# Recognition of a Streptomyces PqqD chaperone by a minibinder

The target is a PqqD family peptide modification chaperone from Streptomyces.

Target sequence: MLTVAPGVYHADTEQGTAILNTRTGQWLSLAPAATQVWREALRHGSVDGLADRIAVPAGLDPAATQAAVARCVAALLEHGVLIDVARPVARRRRRWWR

Starting binder: DIKVYQLSKELLKEIKSFLEEMKKINFEELMEEKLSKIKKKLREEGYSKQEANSIKAILIKAVENQ

In silico complex, binder last:
Amino acid sequence: MLTVAPGVYHADTEQGTAILNTRTGQWLSLAPAATQVWREALRHGSVDGLADRIAVPAGLDPAATQAAVARCVAALLEHGVLIDVARPVARRRRRWWR
Amino acid sequence: DIKVYQLSKELLKEIKSFLEEMKKINFEELMEEKLSKIKKKLREEGYSKQEANSIKAILIKAVENQ
């Protein structure tokens, strides 16, 4: 599950999205395409299906779009503005749900 | 697609101080005075007007979401 890292702040801007990481002092400016990835990750906790939703209406190659989305997620993780939190209950589902 | 910037240590410290102070006191006039000072320092460090406004937007939203 993708989520905003601790100490990270973000806002909509005219260009797309700005993200500040107060732990590192880095900040990022996202263009519209990267903004879509960021918003999807925050809204849904994953980017599953996003590449198809982008590529099909625009007439783009879905495989190339998937690779671009994956690279964008990897970059956001590398800069520490996203974190991938283990999904709750995967191993303990039967115990918790009874 | 993604532009990456590094804030100076001095400016990062001032931004962190701003965020902590605004948790305790949220007067709009005080916030605007401090944001203006931060924006001025960003411009002095070479950030464009648009880039400085991006940081300002982040800080305003952070205070509003307290």

All structures and binding effects described here come from computation, not experiment.

## The binder's third helix and amino terminus

Round 1 makes A57D in the binder's third helix, where alanine only grazes target Ala11 and Asp12. Expected binding stays level with that of the starting design, which remains the reference, the best design so far and the base for new edits. The aspartate is equally peripheral, probably too exposed for its charge to matter.

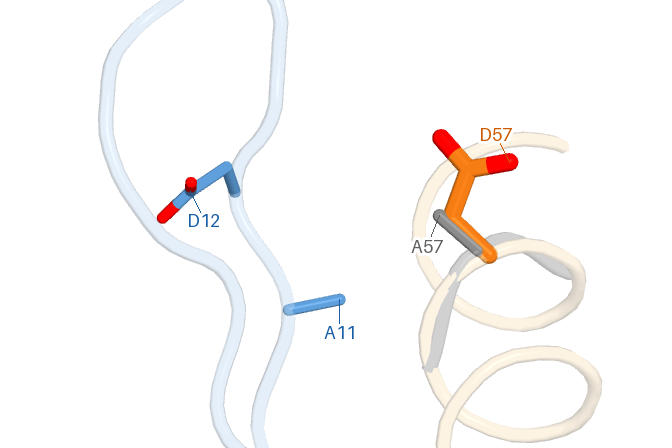
A57D beside target Ala11 and Asp12, with the old side chain gray, the new one orange and target residues blue. Throughout, dashed lines are the polar contacts of just the one model drawn; a bond that most other predictions lack is treated as absent in the text.

Round 2 replaces the same lightly touching alanine with a hydrophobic residue, A57I. This too is expected to make little difference and is not kept. Isoleucine still only brushes target Ala11 and Asp12, suggesting that it finds no pocket to fill.

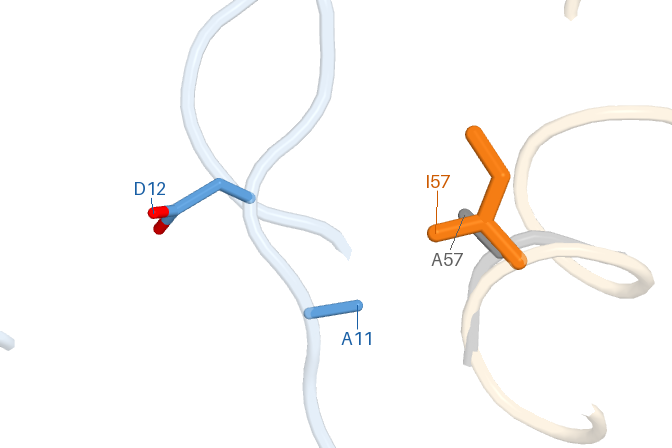
A57I beside target Ala11 and Asp12.

Round 3 combines D1S and I58V. Binder Asp1 makes a backbone hydrogen bond with target Ala31, while Ile58 rests against target Tyr9, His10, Ala18, Ile19 and Leu20. The pair is expected to help and enters the reference. Ser1 keeps the backbone bond, Val58 keeps those neighbors except Ile19, and binder Lys61 loses its hydrogen bond to the backbone of target His10. These contacts do not explain the gain, and neither edit can be credited alone.

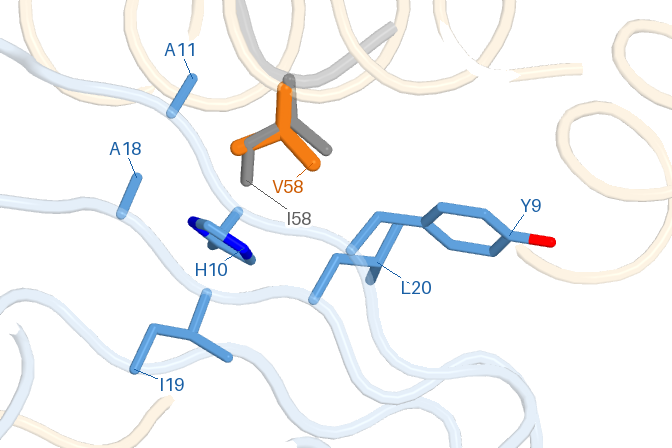
I58V among target Tyr9, His10, Ala11, Ala18, Ile19 and Leu20.

Round 4 reverses a charge with E64K, at a third-helix glutamate that has no lasting contact with the target. The edit is expected to help and is carried forward. Lys64 also stays clear, but binder Val58 now reaches target Ala11, and binder Lys61 hydrogen-bonds to the backbone and side chain of target His10. The effect may be indirect, through electrostatics or a small shift of the helix.

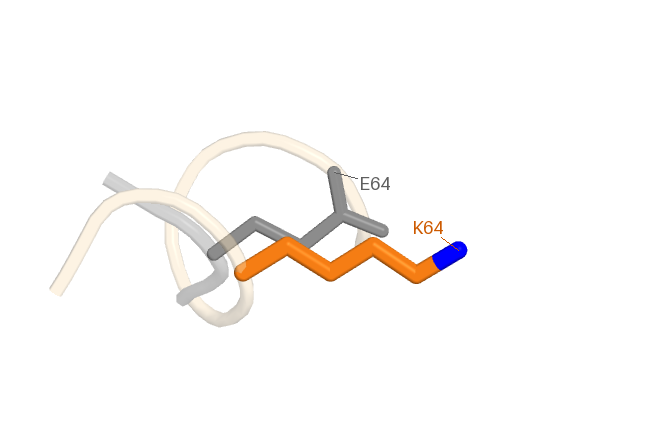
E64K, with no target residue near enough to be drawn.

## The binder's strand and its surroundings

Round 5 makes I2L and Y5A in the binder's strand. Ile2 nestles against target Leu28, Leu30 and Leu76, and Tyr5 meets target Trp27 through packing and a backbone hydrogen bond. Together the edits are expected to hurt, so the reference stands. Leu2 loses Leu76. Ala5 still meets Trp27, but binder Ser54 leaves that ring and binder Val4 leaves target Leu28. Looser packing is a plausible cause, though the blame cannot be divided.

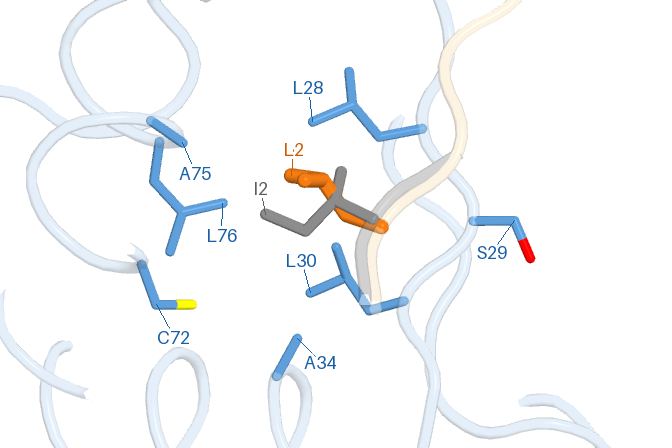
I2L with nearby target residues, including Leu28, Leu30 and Leu76.

In round 6, Q50A trims a third-helix glutamine that skims target Gln15. No real change in binding is expected, and the edit is set aside. Alanine keeps the same marginal contact, so the amide probably contributes little.

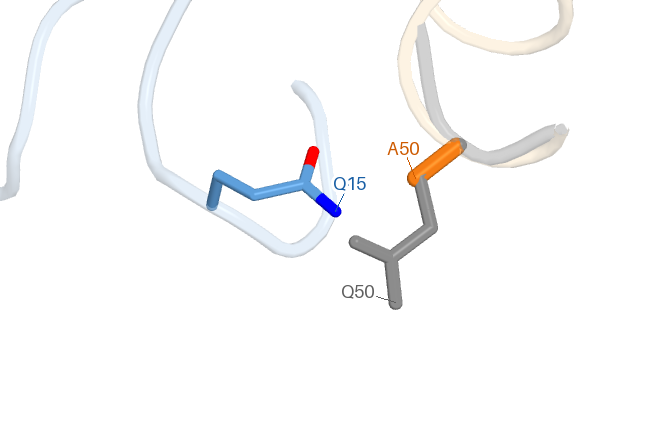
Q50A beside target Gln15.

Round 7 tries I2M, changing only the isoleucine that lies on target Leu28, Leu30 and Leu76. It is expected neither to help nor to hurt, and Ile2 stays. Methionine trades target Leu28 for Ala75, while binder Val4 loses target Gln26. This hydrophobic patch seems to accept more than one nonpolar shape.

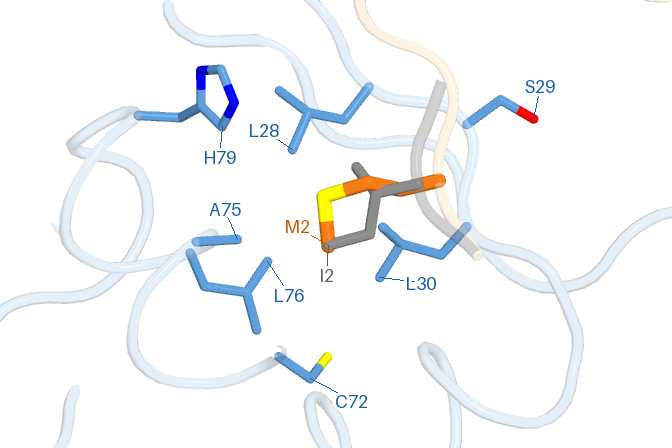
I2M with nearby target residues, including Leu28, Leu30, Ala75 and Leu76.

Round 8 makes Y5V, removing the aromatic ring that lies against target Trp27. This is expected to hurt badly and is discarded. Valine preserves the backbone bond and still touches Trp27, while binder Val58 loses target Leu20. Since valine generally suits strands, the likelier deficit is the broad face that tyrosine offers the indole ring.

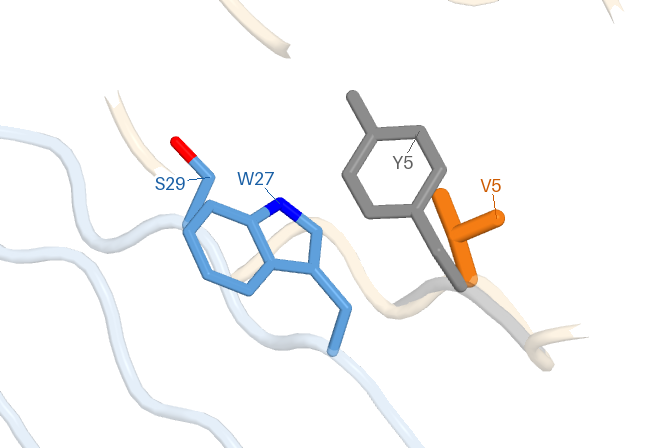
Y5V beside target Trp27 and Ser29.

## Around target Tyr9 and Trp27

Round 9 introduces L19K in the binder's first helix, where leucine leans on target Tyr9. The expected harm is large, and leucine stays. Lys19 touches Tyr9 and even hydrogen-bonds to it, and binder Gln50 settles onto target Gln15, but binder Lys16 loses its bond to the backbone of target Thr22. The new bond probably cannot repay placing a charge where leucine fits snugly.

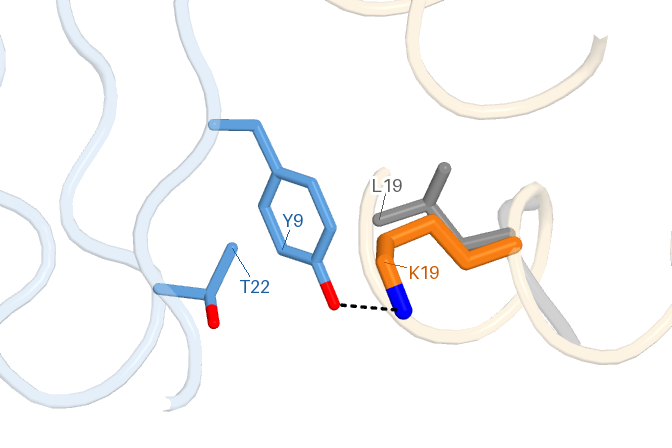
L19K beside target Tyr9 and Thr22.

Round 10 pairs Y5V with Q6Y. Binder Tyr5 lies on target Trp27, and Gln6 hydrogen-bonds to the backbone of target Thr24 and Gly25. The combination is expected to hurt greatly and is dropped. Tyr6 instead bonds to and rests on target Gln26. Val5 keeps only its backbone bond, and binder Tyr47 and Glu51 leave Trp27, although Val58 reaches it. Y5V alone is enough for a large predicted loss, and Q6Y does not rescue it.

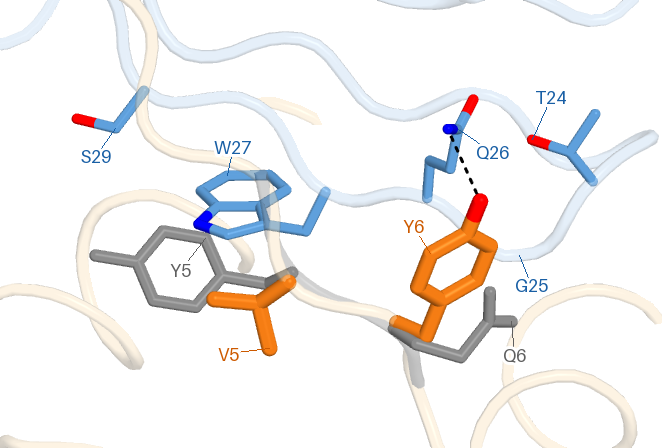
Y5V and Q6Y with target Thr24, Gly25, Gln26, Trp27 and Ser29.

Round 11 changes two binder residues that flank target Trp27, with Y5D and E51N. These edits are expected to hurt severely, and neither is kept. Asp5 retains the backbone bond and ring contact, but Asn51 only grazes target Gln15 and Trp27. Binder Leu7 and Tyr47 leave the indole, and Val58 gains it while losing target Leu20. Short polar side chains probably enclose tryptophan poorly.

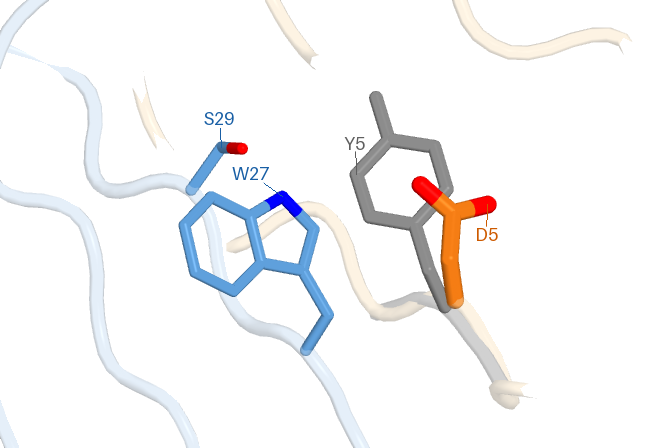
Y5D beside target Trp27 and Ser29.

Round 12 makes L7Y and A57V. Binder Leu7, just beyond the strand, touches target Gly25 and Trp27 and shares a backbone bond with Gly25; Ala57 skims target Ala11 and Asp12. The pair is expected to hurt and is left behind. Tyr7 adds target Leu20, Gln26 and a bond to the Asn21 backbone, and Val57 reaches target Thr13. However, binder Lys16 and Lys61 lose hydrogen bonds to target Thr22 and His10, respectively. The added bulk may win local contacts by displacing others.

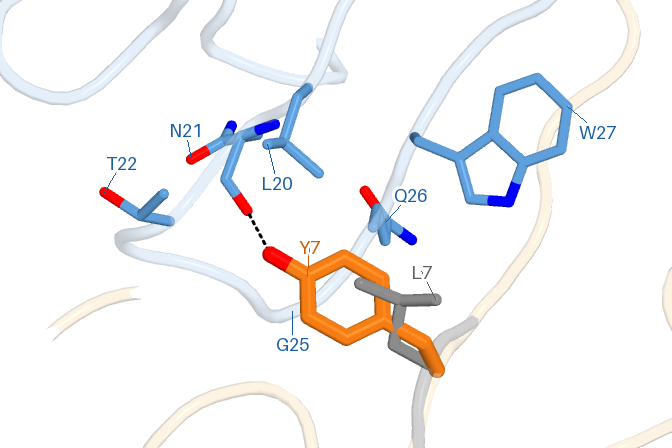
L7Y with nearby target residues, including Leu20, Asn21, Gly25, Gln26 and Trp27.

In round 13, Q6N shortens the glutamine bonded to the backbone of target Thr24 and Gly25, and E51L replaces the glutamate lying on target Trp27. The expected effect is neutral, leaving the reference unchanged. Asn6 bonds to target Gln26 instead, and Leu51 stays on Trp27 as binder Ser54 leaves it. Both positions appear tolerant, unless opposing effects cancel.

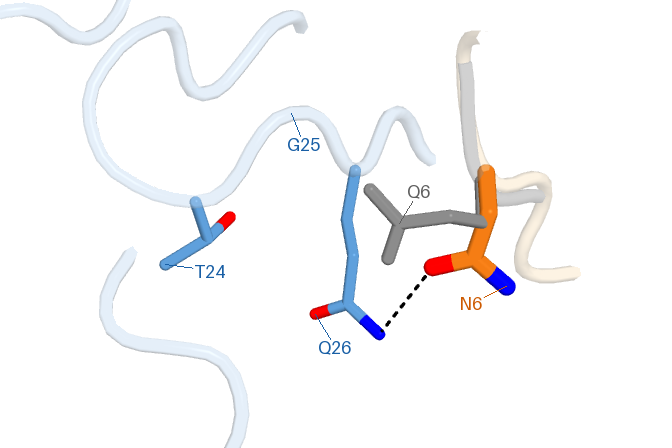
Q6N beside target Thr24, Gly25 and Gln26.

## Near target Leu20

Round 14 makes L59Y at a third-helix leucine that scarcely reaches target Leu20. The edit is expected to hurt badly and is rejected. No reliable bound arrangement emerges, so new contacts cannot be read. Leu59 may mainly support the binder's own core, where a larger, more polar ring would fit poorly.

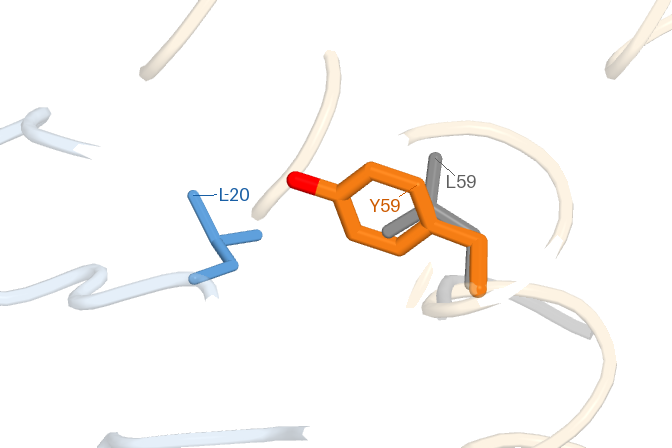
L59Y beside target Leu20.

Round 15 combines Y5T, at the tyrosine on target Trp27, with I15Y, at a first-helix isoleucine that brushes target Leu20. Serious harm to binding is expected, and both are dropped. The binder again cannot be placed with confidence. Losing Tyr5 is a likely contributor, given round 8, but the effect of I15Y alone is unknown.

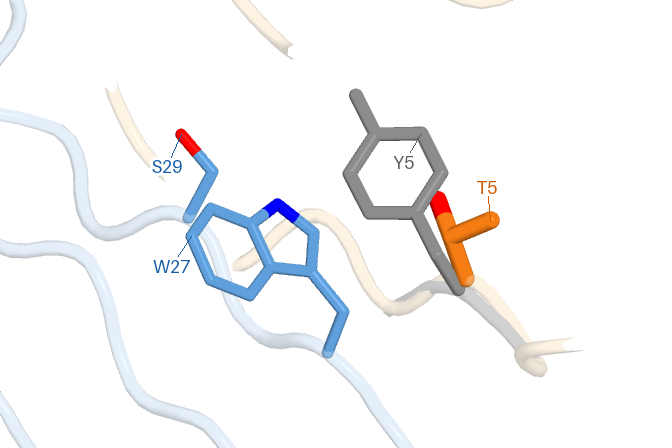
Y5T beside target Trp27 and Ser29.

Round 16 brings V4A and L59D. Binder Val4 sits against target Gln26, Leu28 and His79, while Leu59 lies at the edge of target Leu20. The pair is expected to hurt greatly, and the reference holds. The modelled complex is too uncertain to interpret. Aspartate, like tyrosine, may disturb the core around position 59, and alanine may leave the target surface underfilled.

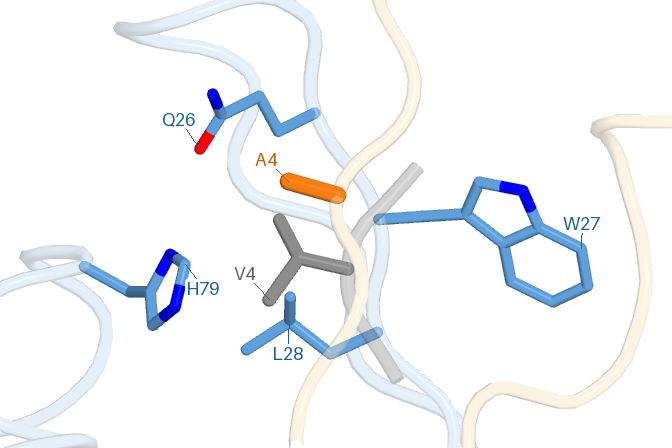
V4A with target Gln26, Trp27, Leu28 and His79.

## Across the target's sheet

Round 17 makes S1I and S54L. Binder Ser1 holds a backbone bond with target Ala31, and Ser54, in the third helix, touches target Trp27. Binding is expected to stay about the same, so neither is adopted here. Ile1 keeps the bond, which needs no particular side chain. Leu54 spreads over target Thr13, Gln15, Ala18 and Trp27, yet this wider contact brings the pair no evident advantage.

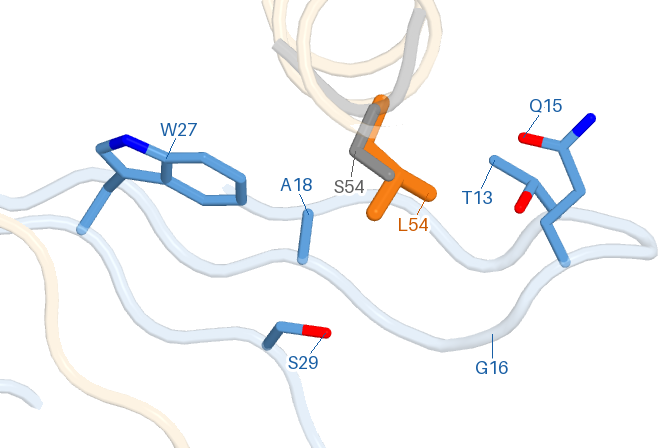
S54L with nearby target residues, including Thr13, Gln15, Ala18 and Trp27.

Round 18 returns to the leucine against target Tyr9 with L19Y. It is expected to hurt severely and is not retained. Tyr19 still lies on Tyr9, and binder Ser54 gains a hydrogen bond to target Gln15, so the contacts leave the loss unexplained. Taken with L19K, it suggests a site suited to leucine's size and nonpolar character.

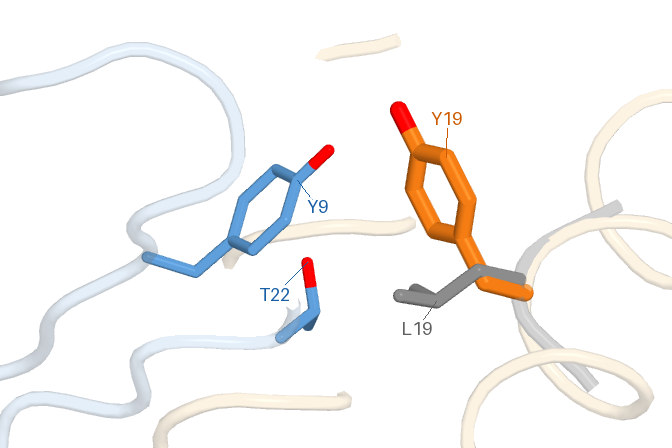
L19Y beside target Tyr9 and Thr22.

Round 19 joins V4R to S54L, replacing the valine on target Gln26, Leu28 and His79 and the serine on target Trp27. The combination is expected to help and becomes the reference. Arg4 keeps valine's neighbors, plausibly through its long aliphatic stem, and Leu54 covers target Thr13, Ala18 and Trp27. Round 17 hints that arginine matters, but neither edit is tested alone, and no new salt bridge explains the gain.

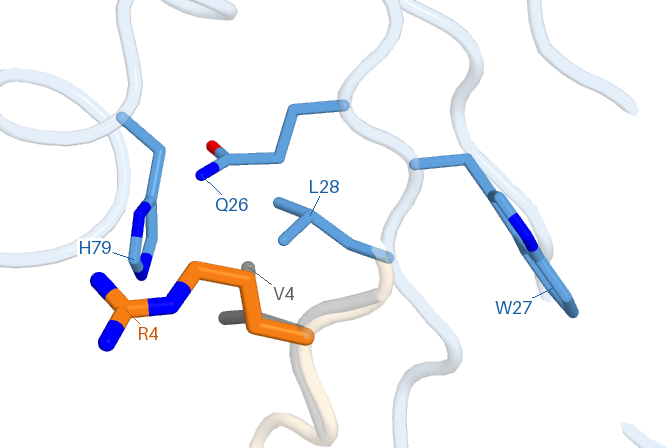
V4R with target Gln26, Trp27, Leu28 and His79.

## The interface as a whole

The best design carries D1S, V4R, S54L, I58V and E64K, which together are expected to help binding greatly relative to the start.

Final binder: SIKRYQLSKELLKEIKSFLEEMKKINFEELMEEKLSKIKKKLREEGYSKQEANLIKAVLIKAVKNQ

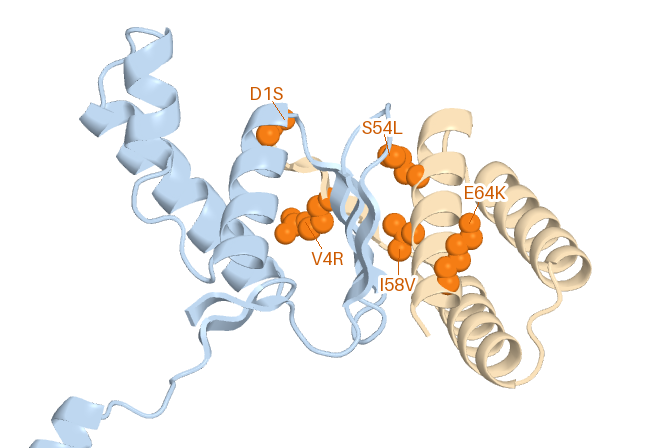
The final complex, with the target pale blue, the binder pale orange and side chains that differ from the start as orange spheres.

The predictions favor a binder that pairs its backbone at positions 1, 3, 5 and 7 with target Ala31, Ser29, Trp27 and Gly25. Target Trp27 is best enclosed by the aromatic Tyr5, together with binder Leu7, Tyr47, Glu51, Leu54 and Ile55. Position 2 suits a nonpolar residue such as isoleucine or methionine, and position 4 accepts valine or, alongside Leu54, arginine.

In the binder's helices, the predictions favor leucine at 19 against target Tyr9, a compact branched residue at 58, leucine at 59, and lysine over glutamate at 64. Binder Lys16 and Lys61 supply hydrogen bonds to the target backbone, while positions 1, 50 and 57 appear permissive. The changes to avoid are removing the ring at 5, putting charged or aromatic residues at 19 or 59 and, less certainly, enlarging 7 or 15.